Scientist: Which surface of the target does the binder cover?

Colleague: The target is an HTH arsR-type domain-containing protein from Pseudomonadota. The nanobody covers a patch of helices, strands and connecting loops that mixes hydrophobic and charged side chains. Every structure and outcome here is a model's prediction, untested by experiment.

Scientist: Here is the target: MVKYPASQLDRTFSALVDPTRRAILARLEREPGLSVTEIARPLPLKLPAVMKHLDVLSDAGLIARTKSGRTVSVELVAGPMEEAMAWLRRYERFWSASLDRLADLVEGEEG

And the starting nanobody: EVQLVESGGGVVQPGGSLRLSCVASRIIDDDYYMAWYRQTPGNQRDWLATIDDDDDTEYADSVKGRFTVSRDNAKNTVYLQMNSLRPEDTALYYCRDLATFYWGQGTLVTVSS

In silico complex, binder last:
């Protein structure tokens, strides 16, 4: 049995609805250890707007800061996405031909 | 652990001035950015000003020309000079270390008409 805290799942999905935040996460997956300014530089946003996005990601636990010597960098934290994926997989049967066949076997034969 | 301590808030008449200070507990290195925000009850924190590691500054339109951000790296301190204060500037003022996401605890500014 899988247990999902409602507030964590809500924060994860809320963080992921925004395309800018998804782009930030994708970049951090490819380039771990970026600073805040490095994350912000290619975005067509002023720094305060980028910080709003980073705050949402951090509150959802999707990023964390890491200190390496004197440098503070931002890292992707995958755990909340893994939990969201687990939640989505509970409904996979509605999108899978194999799950549709299994549902038909159980439900259709019972009449 | 990063600590930021704001000070300098108080009660001032419209048209008056205040200087806020923010003392950081960490050594400020490359890629250091500091910002000032303010918050009124029931609202999100509003960005006011940023100073980067090259001393380049940026301001929100609502405070441009009235507020000036500066820093003293020898003291790990960032300042916000607030001139020509208005009743709508009444708020809790925060500094923020943008590199580490940390906030200060806030200092209250009241501009009474």
């Amino acid at each position: 049995m899988v247990k999902y805290p409602a507030s964590q799942l809500d924060r994860t999905f809320s963080a992921l609805v925004d395309p800018t935040r998804r782009a930030i996460l994708a970049r951090l997956e490819r380039e771990p250890g970026l600073s805040v300014t490095e994350i912000a530089r290619p975005l067509p946003l002023k720094l305060p707007a980028v910080m709003k996005h980073l705050d949402v990601l951090s509150d959802a636990g999707l990023i964390a800061r890491t200190k390496s010597g004197r440098t503070v960098s931002v890292e992707l934290v995958a755990g909340p996405m893994e939990e969201a994926m687990a939640w989505l997989r509970r409904y996979e049967r509605f999108w899978s031909a194999s799950l549709d066949r299994l549902a038909d076997l159980v439900e259709g034969e019972e009449g | 652990e990063v600590q930021l301590v704001e000070s300098g808030g108080g009660v001032v008449q419209p048209g008056g001035s205040l200087r806020l200070s923010c003392v950081a507990s960490r050594i400020i290195d490359d890629d250091y950015y500091m910002a000032w925000y303010r918050q009124t009850p029931g609202n999100q924190r509003d960005w006011l000003a940023t100073i980067d590691d090259d001393d380049d500054t940026e301001y929100a339109d609502s405070v441009k020309g009235r507020f000036t951000v500066s820093r003293d790296n020898a003291k790990n301190t960032v300042y916000l000079q607030m001139n020509s204060l208005r009743p709508e500037d009444t708020a809790l003022y925060y500094c923020r270390d943008l590199a580490t996401f940390y906030w200060g605890q806030g200092t209250l500014v009241t501009v009474s008409s």

Numbering is sequential along each chain, with no antibody scheme. Each round makes substitutions in the binder and is compared with the parent sequence, the best design so far. What does Thr100→Asn + Phe101→Pro do in CDR3?

Colleague: It ranks lower. Neither the starting design nor this variant has a reliable placement on the target, so no contacts explain the difference.

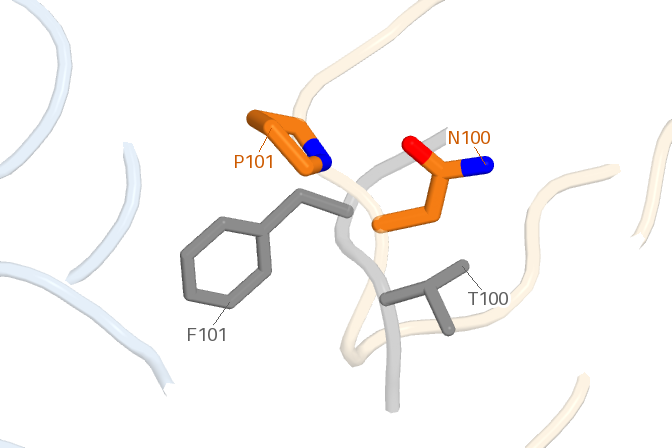
Thr100→Asn + Phe101→Pro, with the old binder overlaid on the new pose and no target residue near enough to draw; close-ups show old side chains gray, new ones orange and target residues blue. Each close-up shows one of several predicted models, with close polar atoms joined by dashes; the description keeps to bonds found in a majority of the models.

Scientist: What about Asp31→Tyr in CDR1 + Thr100→Tyr?

Colleague: Predicted affinity falls. Both loops gain an aromatic ring, but how the binder sits remains uncertain.

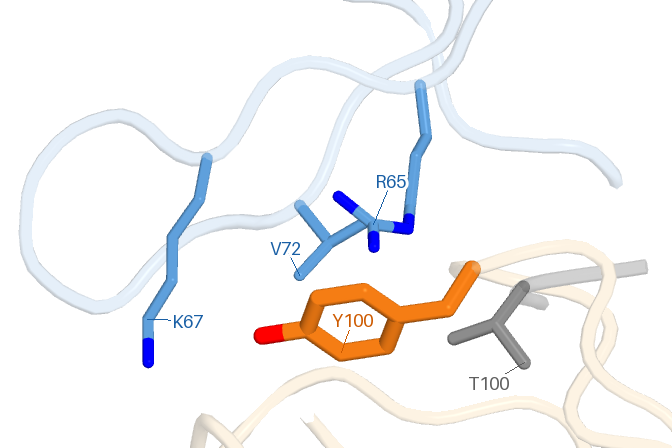
Thr100→Tyr with target Arg65, Lys67 and Val72.

Scientist: And Thr100→Glu alone?

Colleague: A predicted loss. The added negative charge brings no dependable pose, and the starting design remains the parent sequence.

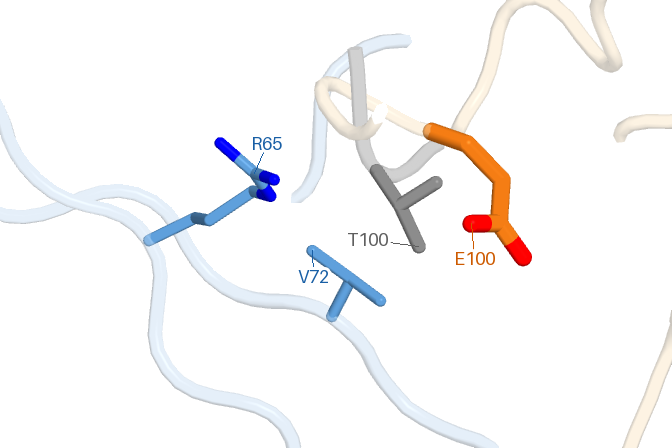
Thr100→Glu with target Arg65 and Val72.

Scientist: How does Glu58→Asp in CDR2 + Leu98→Tyr in CDR3 fare?

Colleague: It ranks higher and becomes the parent sequence. The binder now takes a definite position, with Tyr98 against target Met51 and Asp58 grazing target Lys46 and Pro48. An aromatic face suits methionine's flexible, sulfur-containing side chain, which may help seat the loop, though either substitution could be responsible.

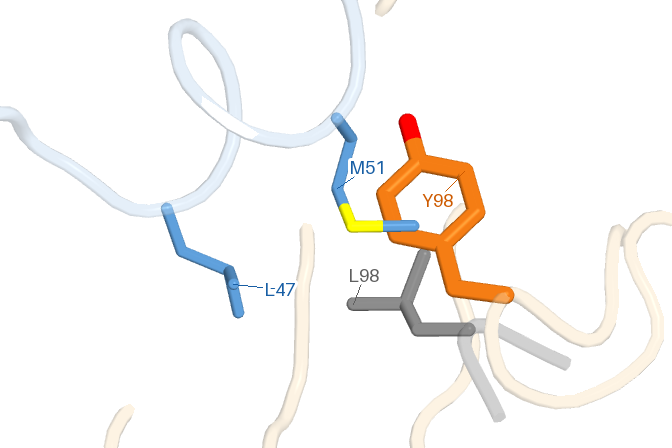
Leu98→Tyr with target Leu47 and Met51.

Scientist: What happens with Asp31→Glu + Phe101→Thr?

Colleague: Predicted affinity falls sharply, and the placement becomes uncertain. In the parent sequence, Asp31 hydrogen-bonds to target Ser35 and Thr37, while Phe101 lies against target Leu54, Ser58, Ile63 and Arg65. Glutamate keeps the charge, but small, polar threonine can hardly cover what a phenyl ring does. I suspect the missing ring, although the pair doesn't isolate it.

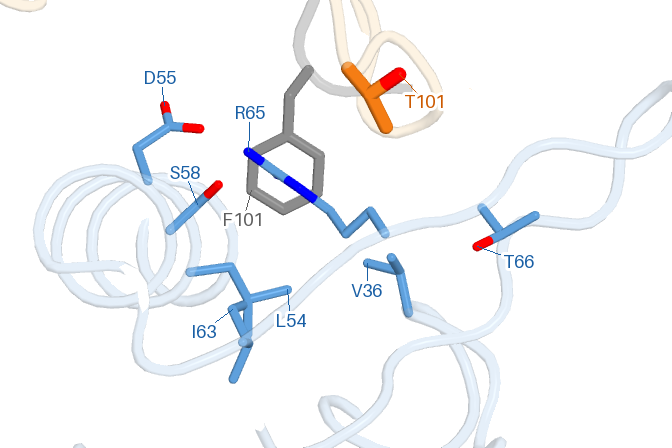
Phe101→Thr with target residues including Leu54, Ser58, Ile63 and Arg65.

Scientist: And Asp30→Phe in CDR1 + Tyr98→Trp?

Colleague: A large predicted loss, with no trustworthy pose. Asp30 has no consistent target contact beforehand, whereas Tyr98 rests on target Met51. Tryptophan may be too bulky there, or removing the aspartate may alter the shape of CDR1.

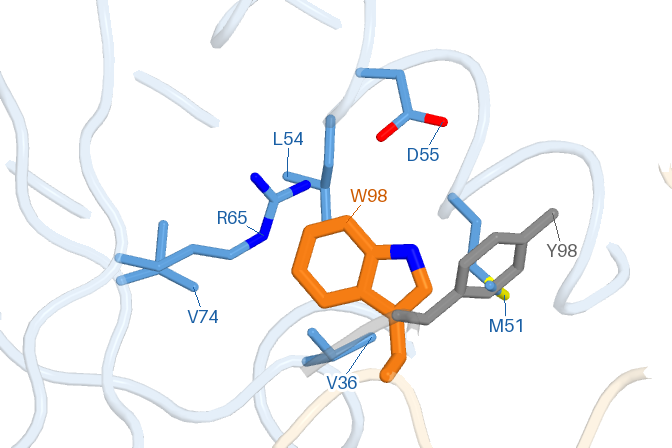
Tyr98→Trp with target residues including Met51, Leu54 and Asp55.

Scientist: What does Ile28→Asp do in CDR1?

Colleague: Predicted affinity rises, and Asp28 is carried forward. Isoleucine only brushes target Arg70; with aspartate, a hydrogen bond involving the backbone forms to that residue. An acidic side chain plausibly suits this positively charged target loop better than a hydrophobic one.

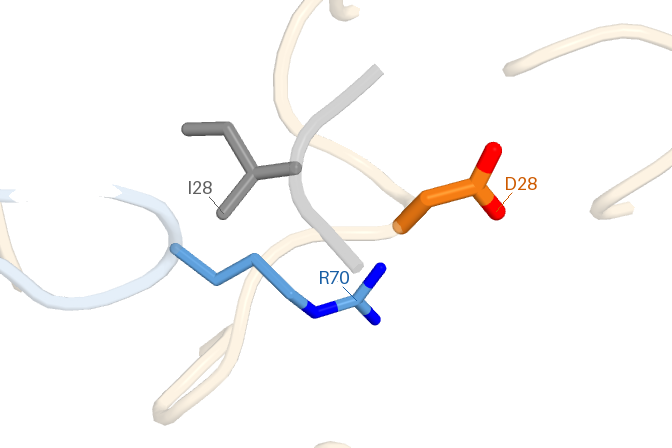
Ile28→Asp with target Arg70, the old binder overlaid on the new pose.

Scientist: Then Asp28→Ser + Asp30→Glu?

Colleague: That ranks lower. In the parent sequence, Asp30 now holds target Arg70 through both a salt bridge and a hydrogen bond between their backbones. Glu30 keeps neither, and Ser28 only skims the arginine. Binder Ile27 picks up a backbone hydrogen bond to Arg70, but Phe101 loses contact with target Ser58. Keeping a negative charge at position 30 seems insufficient when its reach and a neighbour also change.

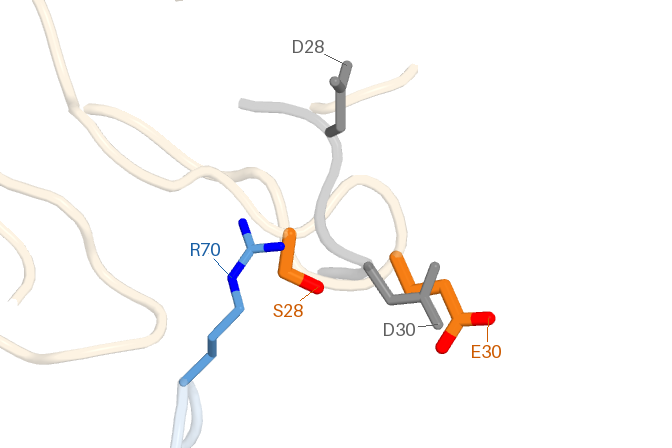
Asp28→Ser + Asp30→Glu with target Arg70, the old binder overlaid on the new pose.

Scientist: What about Thr50→Glu in CDR2 + Thr100→Tyr?

Colleague: Predicted affinity is much lower, and the pose is no longer reliable. Thr50 lightly touches target Pro48, and Thr100 makes a backbone hydrogen bond to target Arg65. A charge beside the nonpolar proline could be costly, as could a large ring where CDR3 approaches the target's strand.

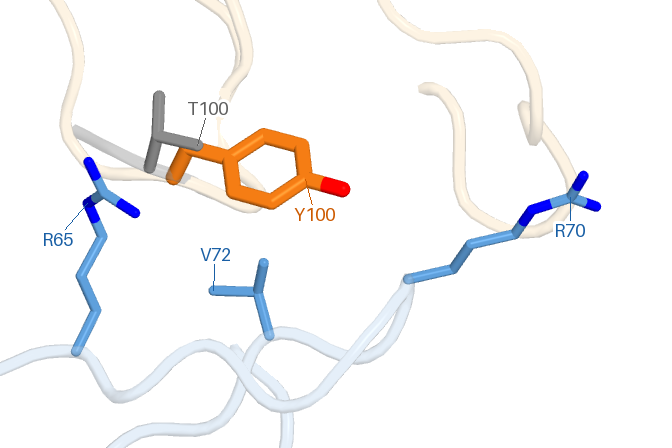
Thr100→Tyr with target Arg65, Arg70 and Val72.

Scientist: How about Asp29→Phe + Tyr33→Ile, both in CDR1?

Colleague: A predicted gain, giving a new parent sequence. Asp29 has a salt bridge to target Lys67 and leans on Arg70, yet Phe29 makes no lasting contact. Tyr33 touches target Thr37 and Leu47, and Ile33 keeps only the leucine, a natural hydrophobic partner. Meanwhile, binder Asp28 gains a salt bridge to Arg70. That might offset the losses, but the contacts don't fully explain the result.

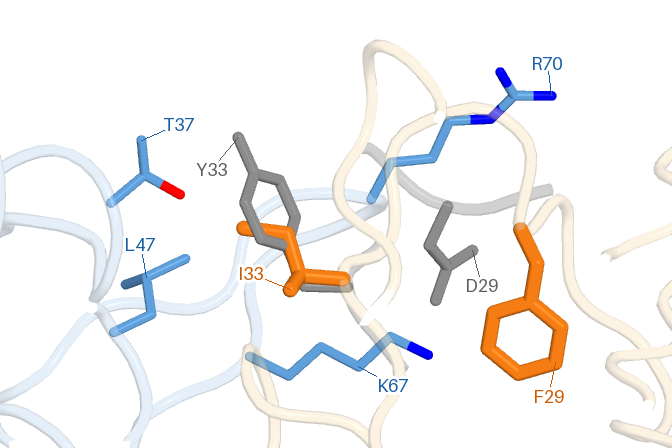
Asp29→Phe + Tyr33→Ile with target Thr37, Leu47, Lys67 and Arg70.

Scientist: What comes of Phe101→His?

Colleague: Predicted affinity is lower. Phenylalanine nestles among target Val36, Met51, Leu54, Ile63, Arg65 and Val74, whereas histidine merely grazes Asp55, Ser58, Asp59 and Arg65. Binder Thr100 also loses its backbone hydrogen bond to Arg65, and binder Tyr102 its packing there. The smaller, more polar ring appears poorly suited to this largely hydrophobic patch, and its neighbours loosen with it.

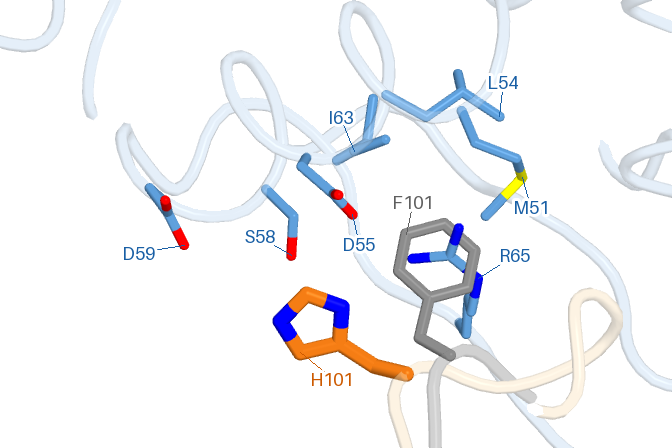
Phe101→His with target residues including Leu54, Asp55, Ser58 and Arg65.

Scientist: And Asp28→Ile + Arg96→Leu, the latter in CDR3?

Colleague: It ranks far lower, with no dependable placement. In the parent sequence, Asp28 lies against target Arg70 and pairs with its charge, while Arg96 forms a salt bridge to target Asp55. Hydrophobic side chains can replace neither pairing, which probably matters, though I can't apportion the loss.

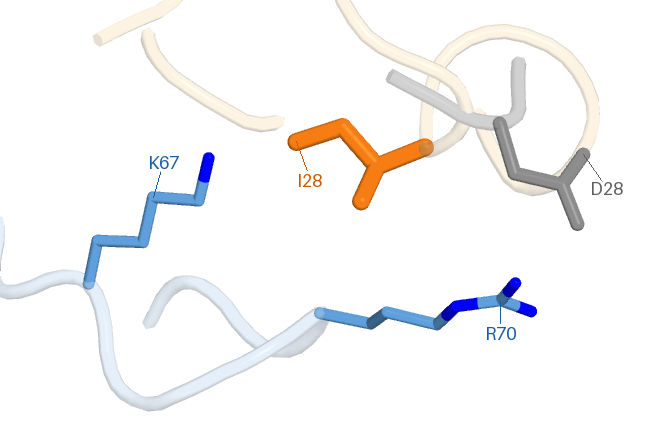
Asp28→Ile with target Lys67 and Arg70, the variant overlaid on the earlier design's pose.

Scientist: What does Ile33→Tyr + Tyr98→Leu give?

Colleague: A steep predicted loss, and the pose becomes doubtful. Ile33 and Tyr98 both sit against target Leu47, with Tyr98 also covering Met51. The substitutions restore the starting residues at both positions. Since Tyr33 is compatible with a definite pose in earlier designs that carry Tyr98, losing the ring at 98 is the likelier cause.

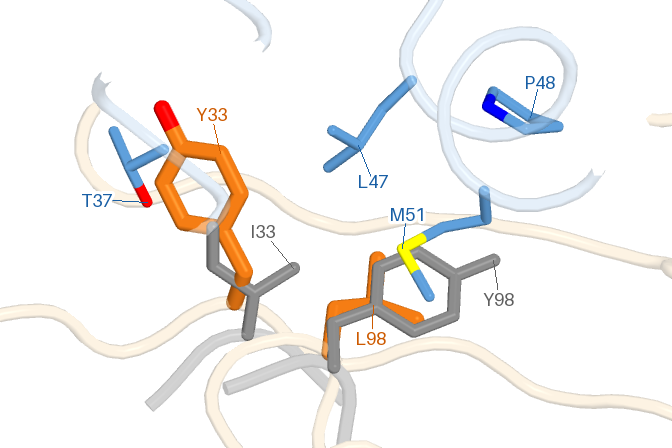
Ile33→Tyr + Tyr98→Leu with target Thr37, Leu47, Pro48 and Met51.

Scientist: How does Ile27→Ser + Ile33→Asn in CDR1 compare?

Colleague: Predicted affinity falls a long way. The contacts say little about why: position 27 has no regular target partner before or after, and Asn33 still meets target Leu47. A polar amide may be a poor match for leucine, or Ile27 may support the loop's own shape.

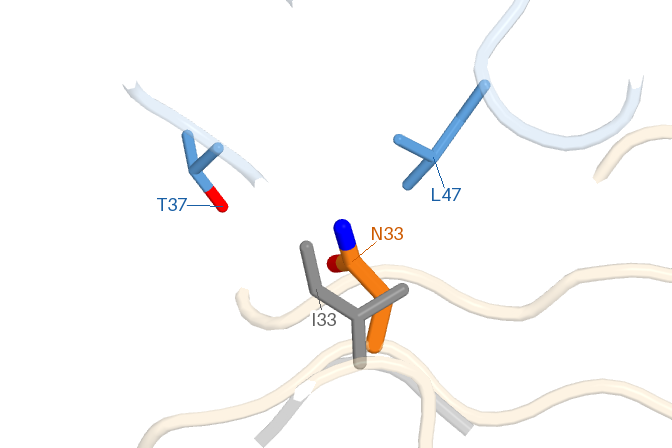
Ile33→Asn with target Thr37 and Leu47.

Scientist: What about Phe29→Tyr + Asp31→Glu?

Colleague: Predicted affinity is higher, and both substitutions join the parent sequence. Neither Phe29 nor, by now, Asp31 holds a steady contact. Tyr29 settles against target Arg70 and Val72, and Glu31 hydrogen-bonds to target Ser35 and Thr37, perhaps because its longer side chain reaches their hydroxyls. Binder Asp28 leaves Arg70 for a salt bridge with target Lys67, and Asp30 gains a backbone-to-backbone hydrogen bond with Arg70. With so much of the loop adjusting, neither substitution can take sole credit.

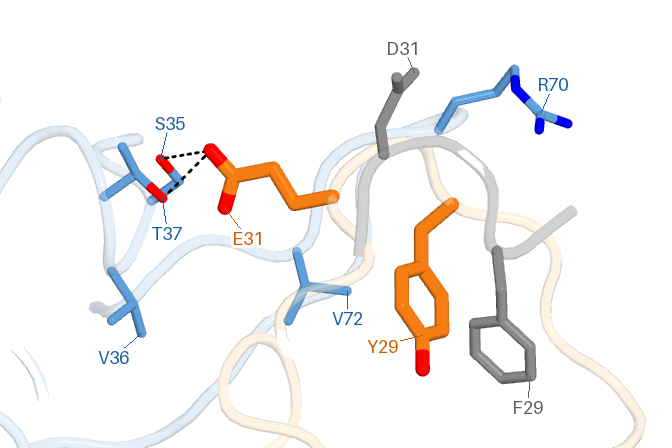
Phe29→Tyr + Asp31→Glu with target Ser35, Val36, Thr37, Arg70 and Val72.

Scientist: And Tyr29→Asp + Tyr98→Phe?

Colleague: The pair ranks lower. Phe98 keeps the tyrosine's contacts with target Leu47, Pro48 and Met51. Asp29 still touches target Arg70 but gives up Val72, and it forms a salt bridge to Lys67 while binder Asp28 loses its own. The new charge therefore seems only to take over an existing pairing, at the expense of packing. The missing hydroxyl at 98 could also contribute.

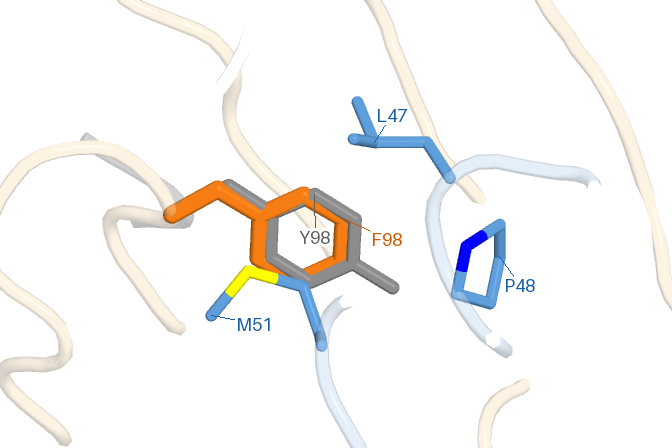
Tyr98→Phe with target Leu47, Pro48 and Met51.

Scientist: What is the effect of Tyr29→Leu + Ile33→Leu?

Colleague: Predicted affinity falls. Leu29 retains target Arg70 and Val72 and adds Lys67, but Leu33 makes only glancing contact with target Val36, Thr37 and Leu47, where isoleucine sits firmly on Leu47. Elsewhere in the binder, Asp28 loses its salt bridge to target Lys67, Thr100 comes off Val72, and Phe101 comes off Ser58. Shape seems to matter as well as hydrophobicity.

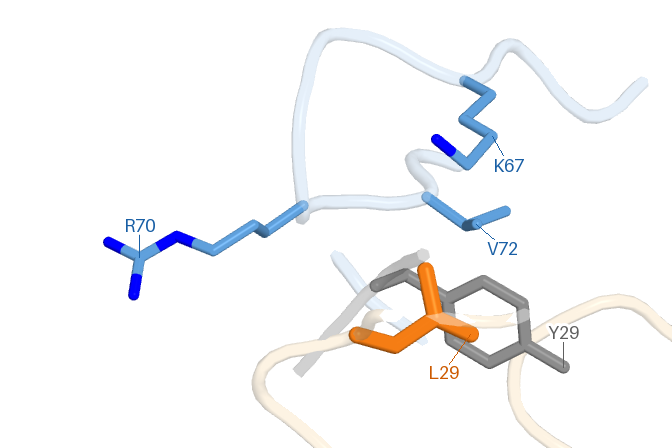
Tyr29→Leu with target Lys67, Arg70 and Val72.

Scientist: And Phe101→Ile?

Colleague: A large predicted loss. Phenylalanine spans target Val36, Met51, Leu54, Ser58, Ile63, Arg65 and Val74; isoleucine keeps only Arg65. Taken with the histidine result, this suggests that neither a polar ring nor a branched hydrophobic chain does the job of a broad, nonpolar ring.

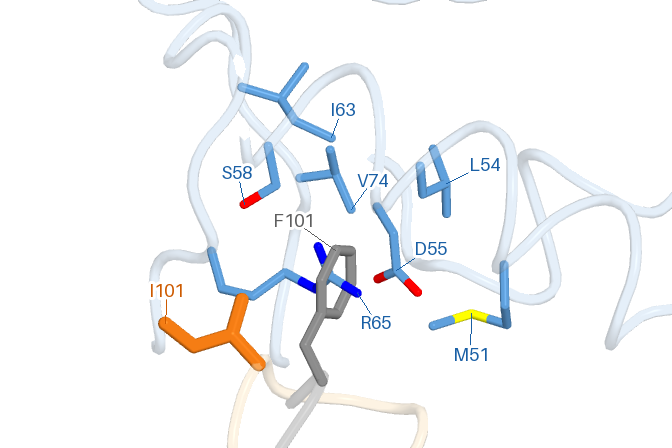
Phe101→Ile with target residues including Met51, Leu54, Ile63, Arg65 and Val74.

Scientist: Which design is best overall?

Colleague: The one from the Phe29→Tyr + Asp31→Glu round. Relative to the start, it carries Ile28→Asp + Asp29→Tyr + Asp31→Glu + Tyr33→Ile + Glu58→Asp + Leu98→Tyr. It ranks far higher, and its interface is predicted with confidence.

Its sequence is: EVQLVESGGGVVQPGGSLRLSCVASRIDYDEYIMAWYRQTPGNQRDWLATIDDDDDTDYADSVKGRFTVSRDNAKNTVYLQMNSLRPEDTALYYCRDYATFYWGQGTLVTVSS

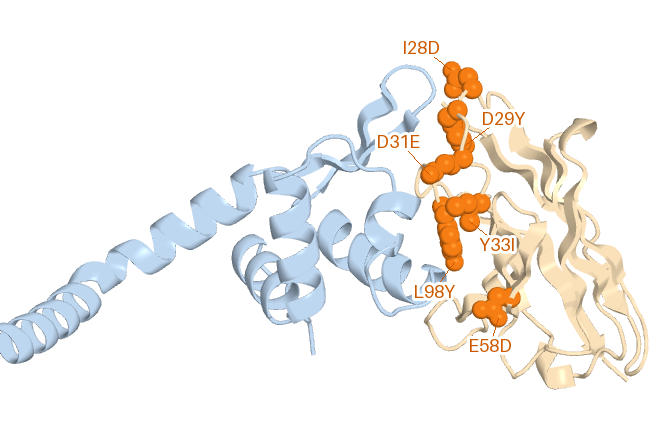
The whole final complex, with the target pale blue, the binder pale orange and side chains that differ from the start as orange spheres.

Scientist: So what does this target want from a binder?

Colleague: The predictions favor aromatic rings in CDR3. Binder Phe101 covers the hydrophobic patch around target Val36, Met51, Leu54, Ile63 and Val74, and has the clearest support from single substitutions. Tyr98 covers target Leu47, Pro48 and Met51. Beside them, compact Thr100 makes a backbone hydrogen bond to target Arg65, against which Tyr102 also rests.

Around that core, they favor complementary charges: binder Asp28 with target Lys67, Asp30 with Arg70, Asp58 with Lys46, and Arg96 with Asp55. Binder Glu31 accepts hydrogen bonds from target Ser35 and Thr37. Further packing comes from binder Tyr29 on target Arg70 and Val72, Ile33 on target Leu47, and framework Trp47 on target Pro48.

The predictions argue against smaller or more polar side chains at binder position 101 and a hydrophobic one at 28. More tentatively, because these come from paired substitutions, avoid leucine or tryptophan at 98, tyrosine at 100, asparagine or leucine at 33, and removing the charge at 96.